# Interface mutations in an antibody Fv against a DUF6275 family protein

The target was a DUF6275 family protein from Micrococcaceae.

Target sequence: MSEQDADQFLRKAKDAVITVEYPHHQFIPNELYVVWFCKALGNWKALVSTDVWDGAYWEVTYNGAKQEAYVDTYKKLSNVCIPDRT

Starting Fv, numbered sequentially along each chain: VH: QVQLVQSGAEVRKPGASVTVSCKTSGYTFTNYFMVWVRQAPGQGLEWMGVISALYGKAYFAQKFKGRVTLTRDTSTSTVFMELSSLRSDDTAIYYCARGYYDDSTNQYSWALAFWGQGTLVTVSS VL: DIVMTQSPLSLPVTPGEAASISCRSSQSLPDYNGHYKLDWYLQKPGQSPQLLIYLASNRFTGVPHRFSGSGSGTEFTLKISRVEAEDVGVYYCMQHHKIPTFGQGTKVEIK

A model of the two together, with the target as the first chain:
């Protein structure tokens, strides 16, 4: 996959989050980052996050046959410190 | 060069519907959202709604929900705004507008950097 | 919806004079890494609006340096250090923190 092809997928993943979240926060692409992605044929999946909101993730799944994306929204429910004692 | 060219002036009676088109050129159509703004004679600017060109999802100002439909045709790089159940106070100039993003500098804003020429819609009995 | 209130609504100025336009939001606009989602536009007579300032303080490409933006929270200001004849028209602020809304406009005229 060319560098230009990878950049286009990253843009589409961010654009999916921007689209879904528009009523809550009008993200710009620089506010989002792709944690990971994978692609098989015309389908892809990406995990997107942001530094704007603590504990936010979106899983974007693209169905190439239907030419549509699904956006799952995840948020942190808890944070617990477990110290490592010697 | 980014260009947004809108369809011509329209006259309608109350209760009818109208569709305004916005044909784009000079950029990758699906990389941007399109915003619609209107301006009644002698009045200020009013934000109406937005559509994702890539995904086709639209959002609207509360005032227009239920009366405005936004669609796009990716094969012709065109966005359409339909306003139904027209009233005389819908007489206005309707603009399409696009946000600013420069891929080379990675600079983006929802600020409306590019505007169509406007389409006058007159609603009179 | 966030209501944007501009002041003054009419601003006659002498060429070469400084001008200041304020915009107040009904809700605080958060700071996102130095960005406030507030833009300024100029609409000259008979023209489509044109972008002047984005994200409260950034001049758009080709905008003269006499235009500057500032502010935070609920209060935002557009300043013109020395008004020129070509600066006449109606100035609007717009927030896009939530569903966007414009201020009512400030008409700048040469007196």
């Amino acid at each position: 996959m060319s560098e230009q092809d990878a950049d286009q997928f990253l843009r589409k993943a961010k654009d999916a989050v921007i689209t879904v979240e528009y009523p809550h926060h009008q993200f710009i692409p620089n506010e989002l980052y792709v944690v990971w992605f994978c692609k098989a044929l015309g389908n892809w999946k990406a995990l997107v996050s942001t530094d704007v909101w603590d504990g936010a993730y979106w899983e974007v799944t693209y169905n190439g046959a239907k030419q549509e994306a699904y956006v799952d929204t995840y948020k942190k429910l808890s944070n617990v410190c477990i110290p490592d004692r010697t | 060069q980014v260009q947004l060219v809108q369809s011509g002036a329209e006259v309608r009676k109350p209760g009818a519907s109208v569709t305004v088109s916005c044909k784009t050129s000079g950029y990758t159509f699906t990389n941007y959202f399109m915003v619609w703004v209107r301006q009644a004679p002698g009045q200020g600017l009013e934000w109406m709604g937005v559509i994702s060109a890539l995904y086709g999802k639209a959002y609207f100002a509360q005032k227009f929900k239920g009366r405005v439909t936004l669609t796009r045709d990716t094969s012709t790089s065109t966005v359409f705004m339909e306003l139904s159940s027209l009233r005389s106070d819908d007489t206005a100039i309707y603009y399409c507008a696009r946000g600013y993003y420069d891929d080379s500098t990675n600079q983006y804003s929802w600020a409306l950097a590019f505007w169509g020429q406007g389409t006058l819609v007159t609603v009179s009995s | 919806d966030i209501v944007m209130t501009q002041s003054p609504l009419s601003l006659p100025v002498t060429p070469g004079e400084a001008a200041s336009i304020s915009c107040r939001s009904s809700q605080s606009l958060p700071d996102y890494n130095g960005h406030y989602k507030l833009d300024w536009y100029l609409q000259k007579p008979g023209q489509s609006p044109q972008l002047l300032i984005y994200l409260a303080s950034n001049r758009f490409t080709g905008v003269p340096h006499r235009f500057s933006g500032s502010g935070s929270g609920t209060e935002f200001t557009l300043k013109i250090s020395r008004v020129e004849a070509e600066d006449v028209g109606v100035y609007y602020c717009m927030q896009h923190h939530k569903i966007p809304t414009f201020g009512q406009g400030t008409k700048v005229e040469i007196k």

All structures and effects on binding described here were computed rather than measured.

## The CDR3 loops and the CDR-H2 tyrosines

The first mutant combined heavy-chain D103N/N106S with light-chain I99V. In the starting design, the initial template, D103 formed a salt bridge with target R11, N106 hydrogen-bonded to target N30, and I99 lay against target Y22. Predicted affinity decreased. Neither N103 nor S106 kept a steady contact, and V99 only grazed target Q26. Removing a charge and shortening side chains probably weakened several sites at once.

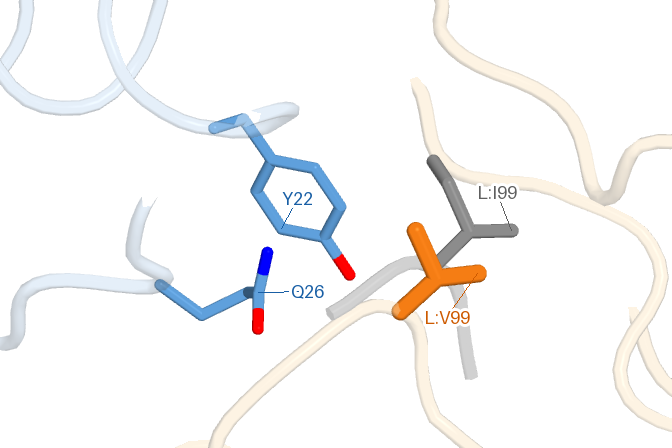
Light-chain I99V near target Y22 and Q26, with the old side chain gray, the new one orange and target residues blue. Each close-up shows one of several predicted models, with close polar atoms joined by dashes; the text follows the consensus of the predictions, so the two can differ.

Heavy-chain Y55F/W110Y was paired with light-chain Y32F. Y55 hydrogen-bonded to the backbone of target K12 and packed against target D15, A16, T19 and A69. W110 covered target I18, Y22 and Q26 and bonded to the backbone of Q26 and F27, while Y32 touched target V52 and bonded to H25. The combination was predicted to be damaging. Both phenylalanines still packed against the target but lost their hydrogen bonds, and Y110 made only faint contact. The missing hydroxyls and the smaller ring may each have contributed.

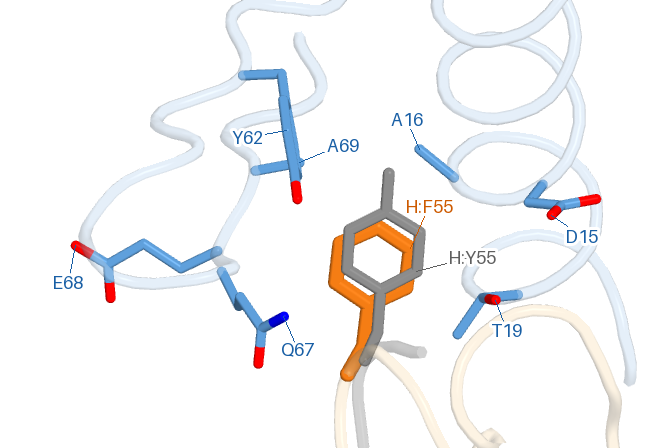
Heavy-chain Y55F with target D15, A16, T19, Y62 and A69 among the surrounding residues.

Heavy-chain Y55L/Y108L replaced the tyrosine on the target's K12–T19 helical face and another that rested on target I28 and P29. This was predicted to destabilize the complex strongly. L55 retained only T19, and L108 only P29. Leucine, though hydrophobic, apparently could not match the breadth and polar tip of tyrosine.

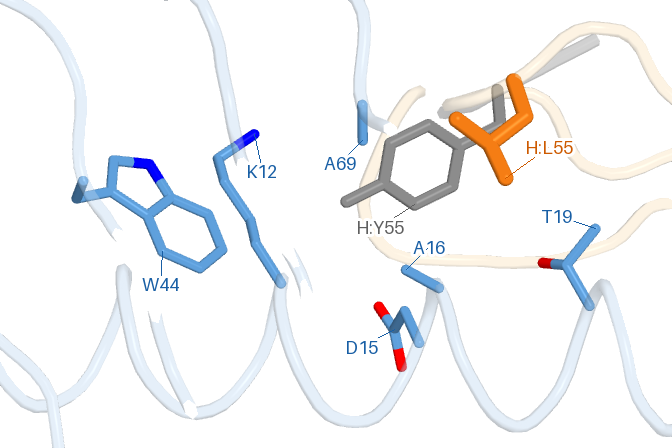
Heavy-chain Y55L beside target K12, D15, A16, T19, W44 and A69.

Heavy-chain F33M/Y55S/Y59Q altered Y55 together with F33, which packed against target I18 and T19, and Y59, which contacted target T19, Y22 and P23 and bonded to the backbone of T19 and V20. Predicted affinity fell sharply, and the Fv could not be placed with confidence. The mutant probably gave up too much aromatic surface around target T19.

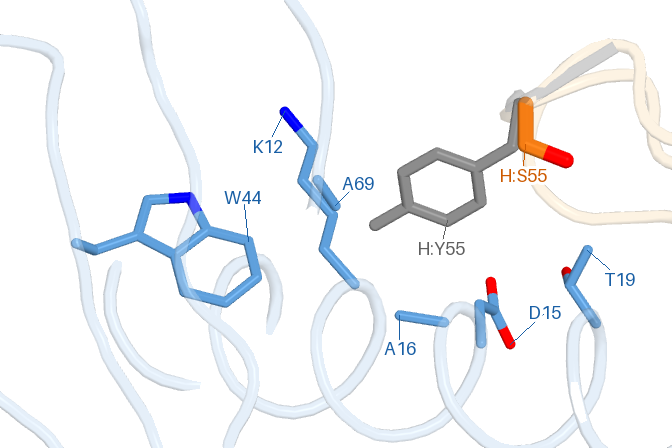
Heavy-chain Y55S, laid onto the template's pose, near target K12, D15, A16, T19, W44 and A69.

Heavy-chain Y59V/N106E changed the residues hydrogen-bonded to the target's T19 and V20 backbone and to its N30. The pair was predicted to be severely damaging. V59 still met target Y22 and P23 but had no side-chain donor, E106 scarcely reached N30, and heavy-chain S52 and Y55 lost contact with target T19. The lost hydrogen bonds were a plausible cause.

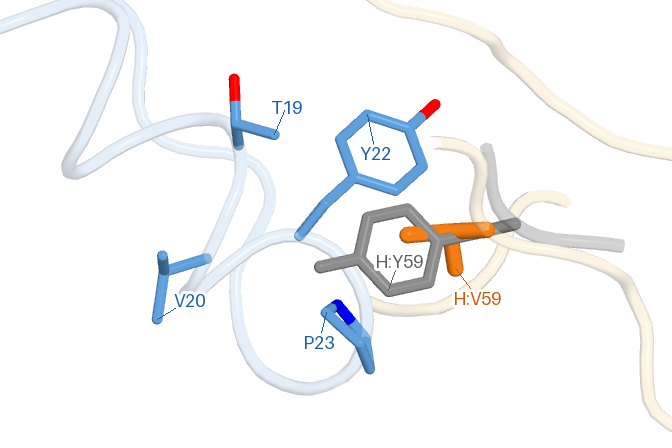
Heavy-chain Y59V next to target T19, V20, Y22 and P23.

## Contacts with target R11 and the H25–E31 segment

Heavy-chain N31D was combined with light-chain K37R. N31 packed against target R11 and bonded to it through its own backbone. K37 hydrogen-bonded to target H25 and the Q26 backbone and formed a salt bridge with target E31. The mutations were predicted to be tolerated, and the template was kept. D31 added a salt bridge to R11, without evident benefit, while R37 reproduced the lysine's contacts, as suits another long, positive side chain.

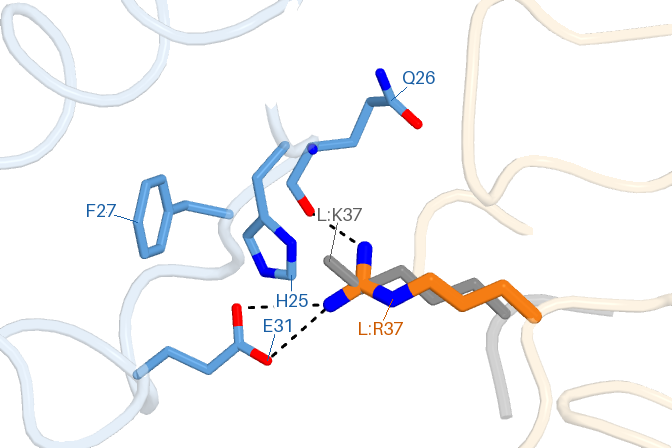
Light-chain K37R with target H25, Q26, F27 and E31.

Heavy-chain N31D/Q107Y with light-chain K37R extended that pair to Q107, which had no steady target contact. Predicted affinity was again essentially unchanged. Y107 reached target I28, but R37 lacked the bond to target H25 and D31 formed no salt bridge, suggesting that this ion pair was marginal.

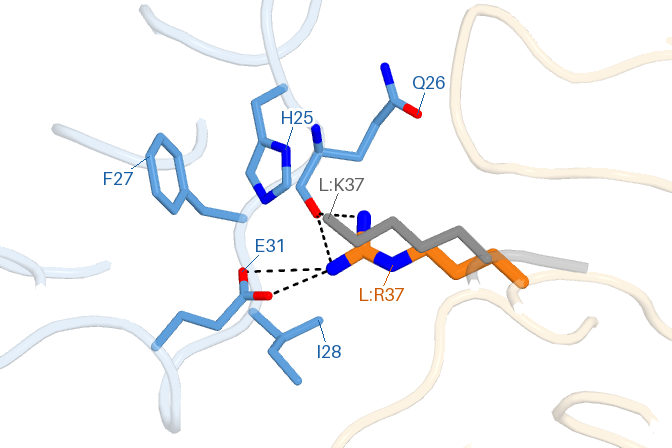
Light-chain K37R among target H25, Q26, F27, I28 and E31.

## The surface around target I18 and T19

Heavy-chain Y55V/S109I/W110T replaced Y55 on the target helix, S109 at the edge of target I28, and W110 over target I18, Y22 and Q26. The complex was predicted to be greatly destabilized. No reliable binding orientation emerged, probably because short, branched side chains could not fill the space left by the large rings.

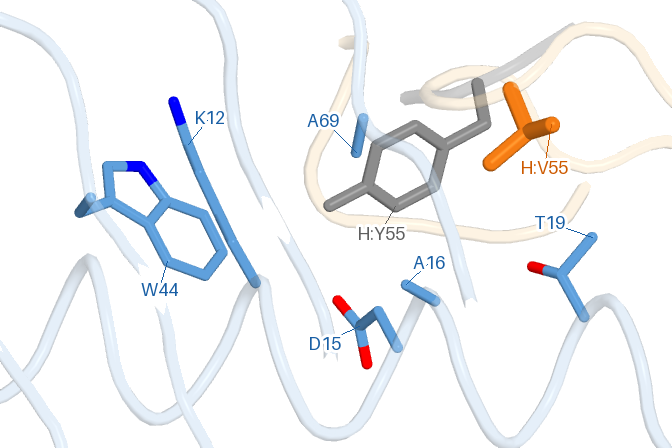
Heavy-chain Y55V near target K12, D15, A16, T19, W44 and A69.

Heavy-chain F33Y added a hydroxyl to the ring on target I18 and T19, and was accompanied by light-chain K37R at the contact with target H25, Q26 and E31. A large decrease in affinity was predicted, with no dependable model of the complex. Because K37R had been tolerated in other mutants, F33Y was the likelier cause. The site may lack room or a bonding partner for the hydroxyl.

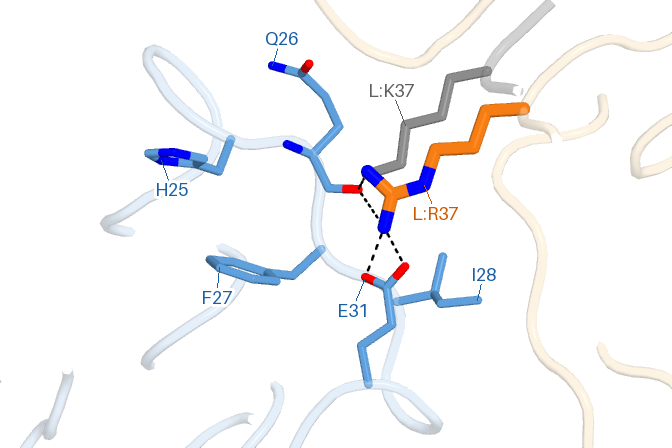
Light-chain K37R beside target H25, Q26, F27, I28 and E31.

Heavy-chain F33Y/S52E/L54F combined the same hydroxyl with larger residues at S52, which touched target T19, and L54, which touched target K12. This mutant was predicted to be highly damaging, and its placement was uncertain. Crowding against the helix was plausible, although F33Y might have been sufficient by itself.

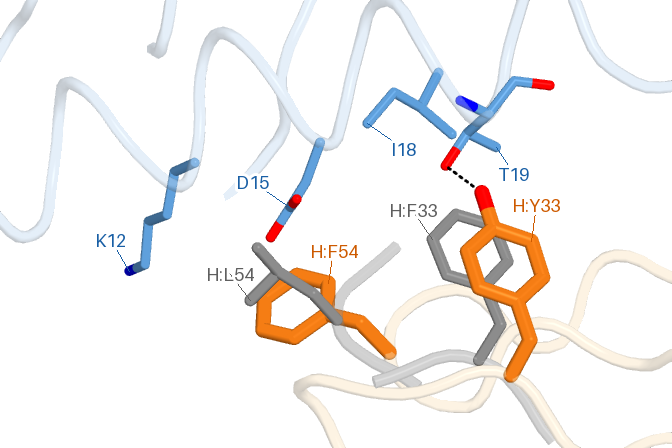
Heavy-chain F33Y and L54F with target K12, D15, I18 and T19.

## CDR-H3 and neighbouring loops

Heavy-chain Y101G/D103E changed the tyrosine packed against target R11 and the aspartate paired with its charge. The mutations were predicted to be advantageous, and this mutant became the template. G101 had no steady contact and E103 only brushed R11, so their own contacts did not explain the gain. Heavy-chain Y108 left target I28 and now packed against and hydrogen-bonded to R11, perhaps because the loop had more room to adjust.

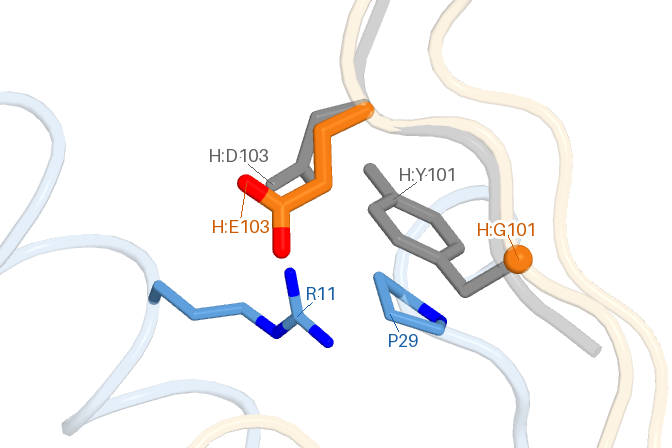
Heavy-chain Y101G and D103E near target R11 and P29.

On this template, heavy-chain S52D was paired with light-chain Y32S. S52 lightly touched target T19, and Y32 packed against target H25 and V52. Predicted affinity dropped steeply, and no binding mode could be assigned confidently. Either a charge pressed against T19 or the loss of the light-chain ring could have been responsible.

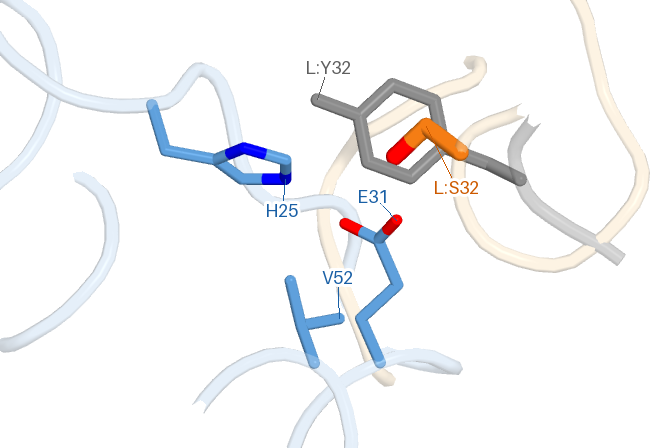
Light-chain Y32S, laid onto the template's pose, near target H25, E31 and V52.

Heavy-chain N31D/W110Y revisited the contact with target R11 and the tryptophan spanning target I18, Y22, Q26 and F27. The pair was predicted to destabilize the complex severely. D31 preserved the R11 contacts. Y110 packed against target I18, Q26 and I28 but lost Y22 and the backbone hydrogen bonds. Given the earlier tolerance of N31D, the tryptophan's shape and ring NH were probably what was missed.

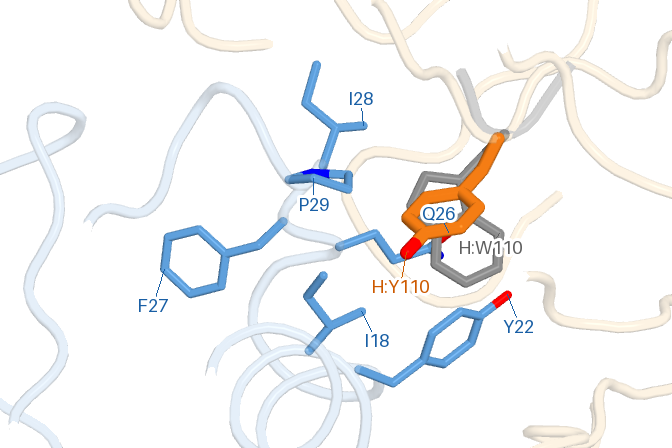
Heavy-chain W110Y with target I18, Y22, Q26, F27, I28 and P29.

Heavy-chain S52I/Y108F targeted the serine beside target T19 and the tyrosine that bonded to target R11 and packed against R11 and P29. It was predicted to be strongly damaging. I52 packed against T19 while heavy-chain F33 lost that contact, and F108 kept its packing but not the hydrogen bond. Crowding near T19 and the missing hydroxyl were both plausible causes.

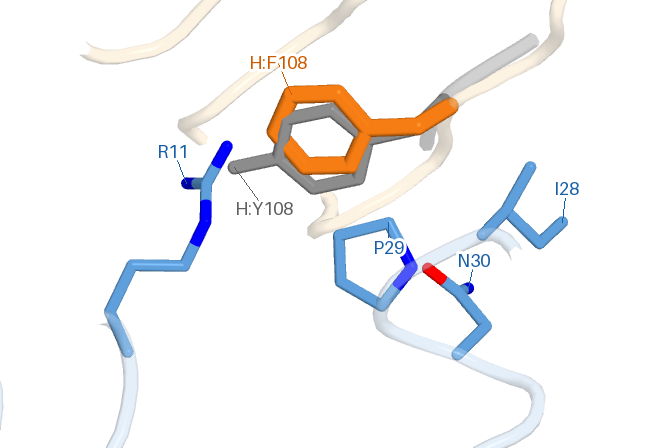
Heavy-chain Y108F beside target R11, I28, P29 and N30.

## CDR-H1, CDR-H2 and the light-chain contacts

Heavy-chain N31Y/L54S was combined with light-chain K37R. N31 contacted target R11 and L54 target K12, while K37 bonded to target H25 and the Q26 backbone but, in this template, lacked the salt bridge to target E31. Predicted affinity increased, and the mutant became the new template. Y31 maintained the R11 contacts, S54 grazed target D15, and R37 restored the salt bridge. Heavy-chain F33 also gained target Y22, and Y108 regained target I28. The Fv may have seated more closely, but no single mutation could be credited.

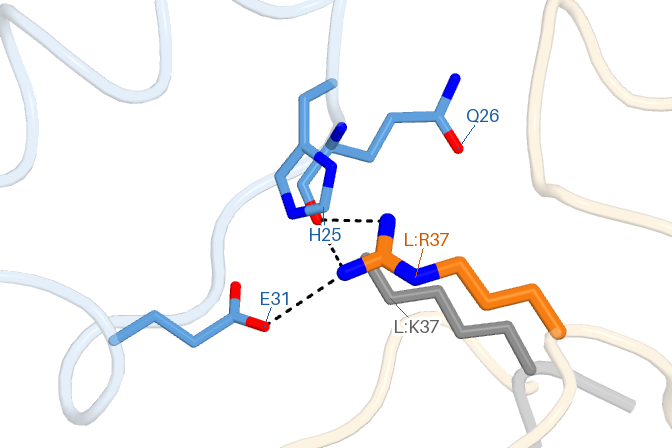
Light-chain K37R with target H25, Q26 and E31.

In heavy-chain F33L/S52M/Y59R, the replaced F33 had covered target I18, T19 and Y22, S52 had hydrogen-bonded to T19, and Y59 had bonded to the T19 backbone and packed against Y22 and P23. Marked destabilization was predicted. M52 packed against T19 and Y22, and R59 bonded to their backbones, but L33 hardly reached Y22 and heavy-chain W47 and W110 lost it. New contacts apparently could not replace the aromatic cluster around this target residue.

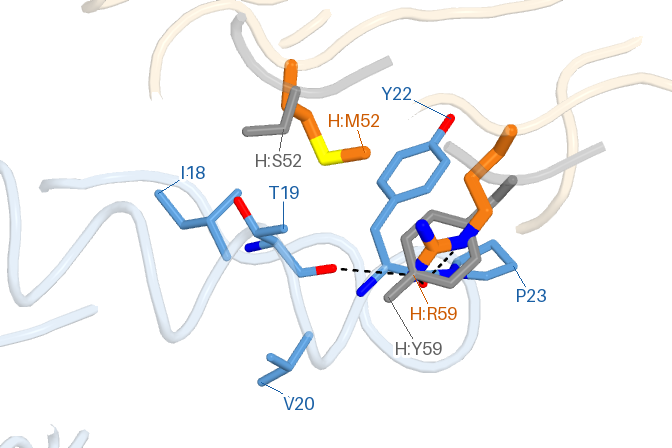
Heavy-chain Y59R and S52M near target I18, T19, V20, Y22 and P23.

Heavy-chain S109Y with light-chain R37H altered a slight contact with target I28 and the polar network at target H25, Q26 and E31. Predicted affinity decreased greatly. Y109 packed against I28, but heavy-chain Y108 lost that contact. H37 hydrogen-bonded to E31 and the Q26 backbone, without the salt bridge or the bond to H25. The shorter, largely neutral histidine and competition for I28 may both have mattered.

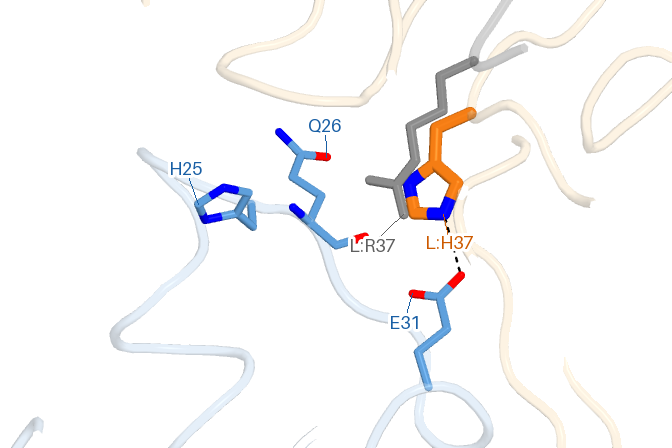
Light-chain R37H next to target H25, Q26 and E31.

Heavy-chain Y31F was paired with light-chain P100N. Y31 lay against target R11, and P100 only skirted target Y22 and Q26. Both mutations together were predicted to be tolerated, leaving the template unchanged. F31 kept the packing and backbone bond to R11, suggesting that the hydroxyl was dispensable. New hydrogen bonds from N100 to target Q26 and from heavy-chain N106 to target N30 brought no clear gain.

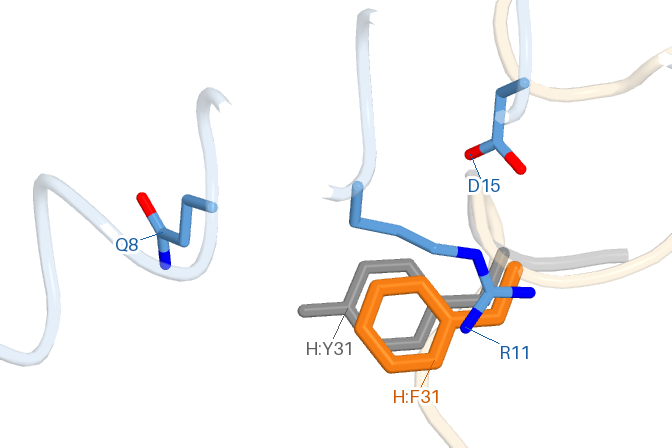
Heavy-chain Y31F with target Q8, R11 and D15.

## The interface as a whole

The best design carried heavy-chain N31Y/L54S/Y101G/D103E and light-chain K37R. Its interface was modelled with confidence, and its predicted affinity exceeded that of the starting Fv.

Final Fv: VH: QVQLVQSGAEVRKPGASVTVSCKTSGYTFTYYFMVWVRQAPGQGLEWMGVISASYGKAYFAQKFKGRVTLTRDTSTSTVFMELSSLRSDDTAIYYCARGYGDESTNQYSWALAFWGQGTLVTVSS VL: DIVMTQSPLSLPVTPGEAASISCRSSQSLPDYNGHYRLDWYLQKPGQSPQLLIYLASNRFTGVPHRFSGSGSGTEFTLKISRVEAEDVGVYYCMQHHKIPTFGQGTKVEIK

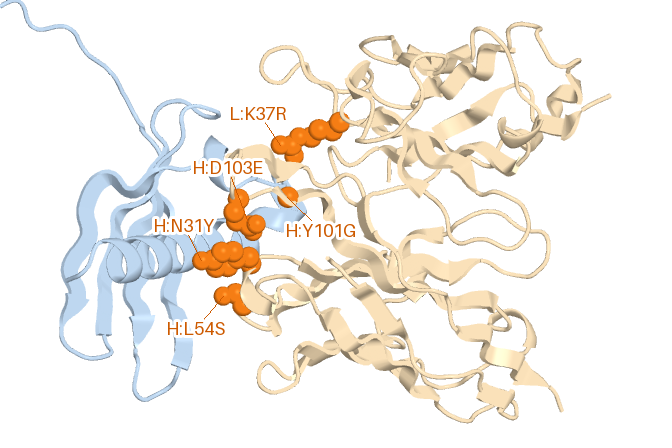
The final complex, with the target pale blue, the Fv pale orange and side chains that differ from the start as orange spheres.

The predictions favored an aromatic core over target I18, T19, Y22 and the adjoining helix and loop, although every mutant changed several positions and individual roles were inferred. On the heavy chain, this meant phenylalanine at 33, tyrosine at 55 and 59, and tryptophan at 110, with the tyrosines and tryptophan also bonding to the target backbone. Heavy-chain Y108 suited target R11, I28 and P29, and a small serine at 52 suited target T19. On the light chain, the models favored tyrosine at 32 against target H25 and a long, positive side chain at 37 for target H25, Q26 and E31.

There was more latitude near target R11 and K12, where heavy-chain position 31 accepted varied side chains and positions 54 and 101 could be small. The predictions argued against shrinking the core rings, adding a hydroxyl at heavy-chain 33, placing bulk or charge at heavy-chain 52, and trading established backbone hydrogen bonds for extra packing.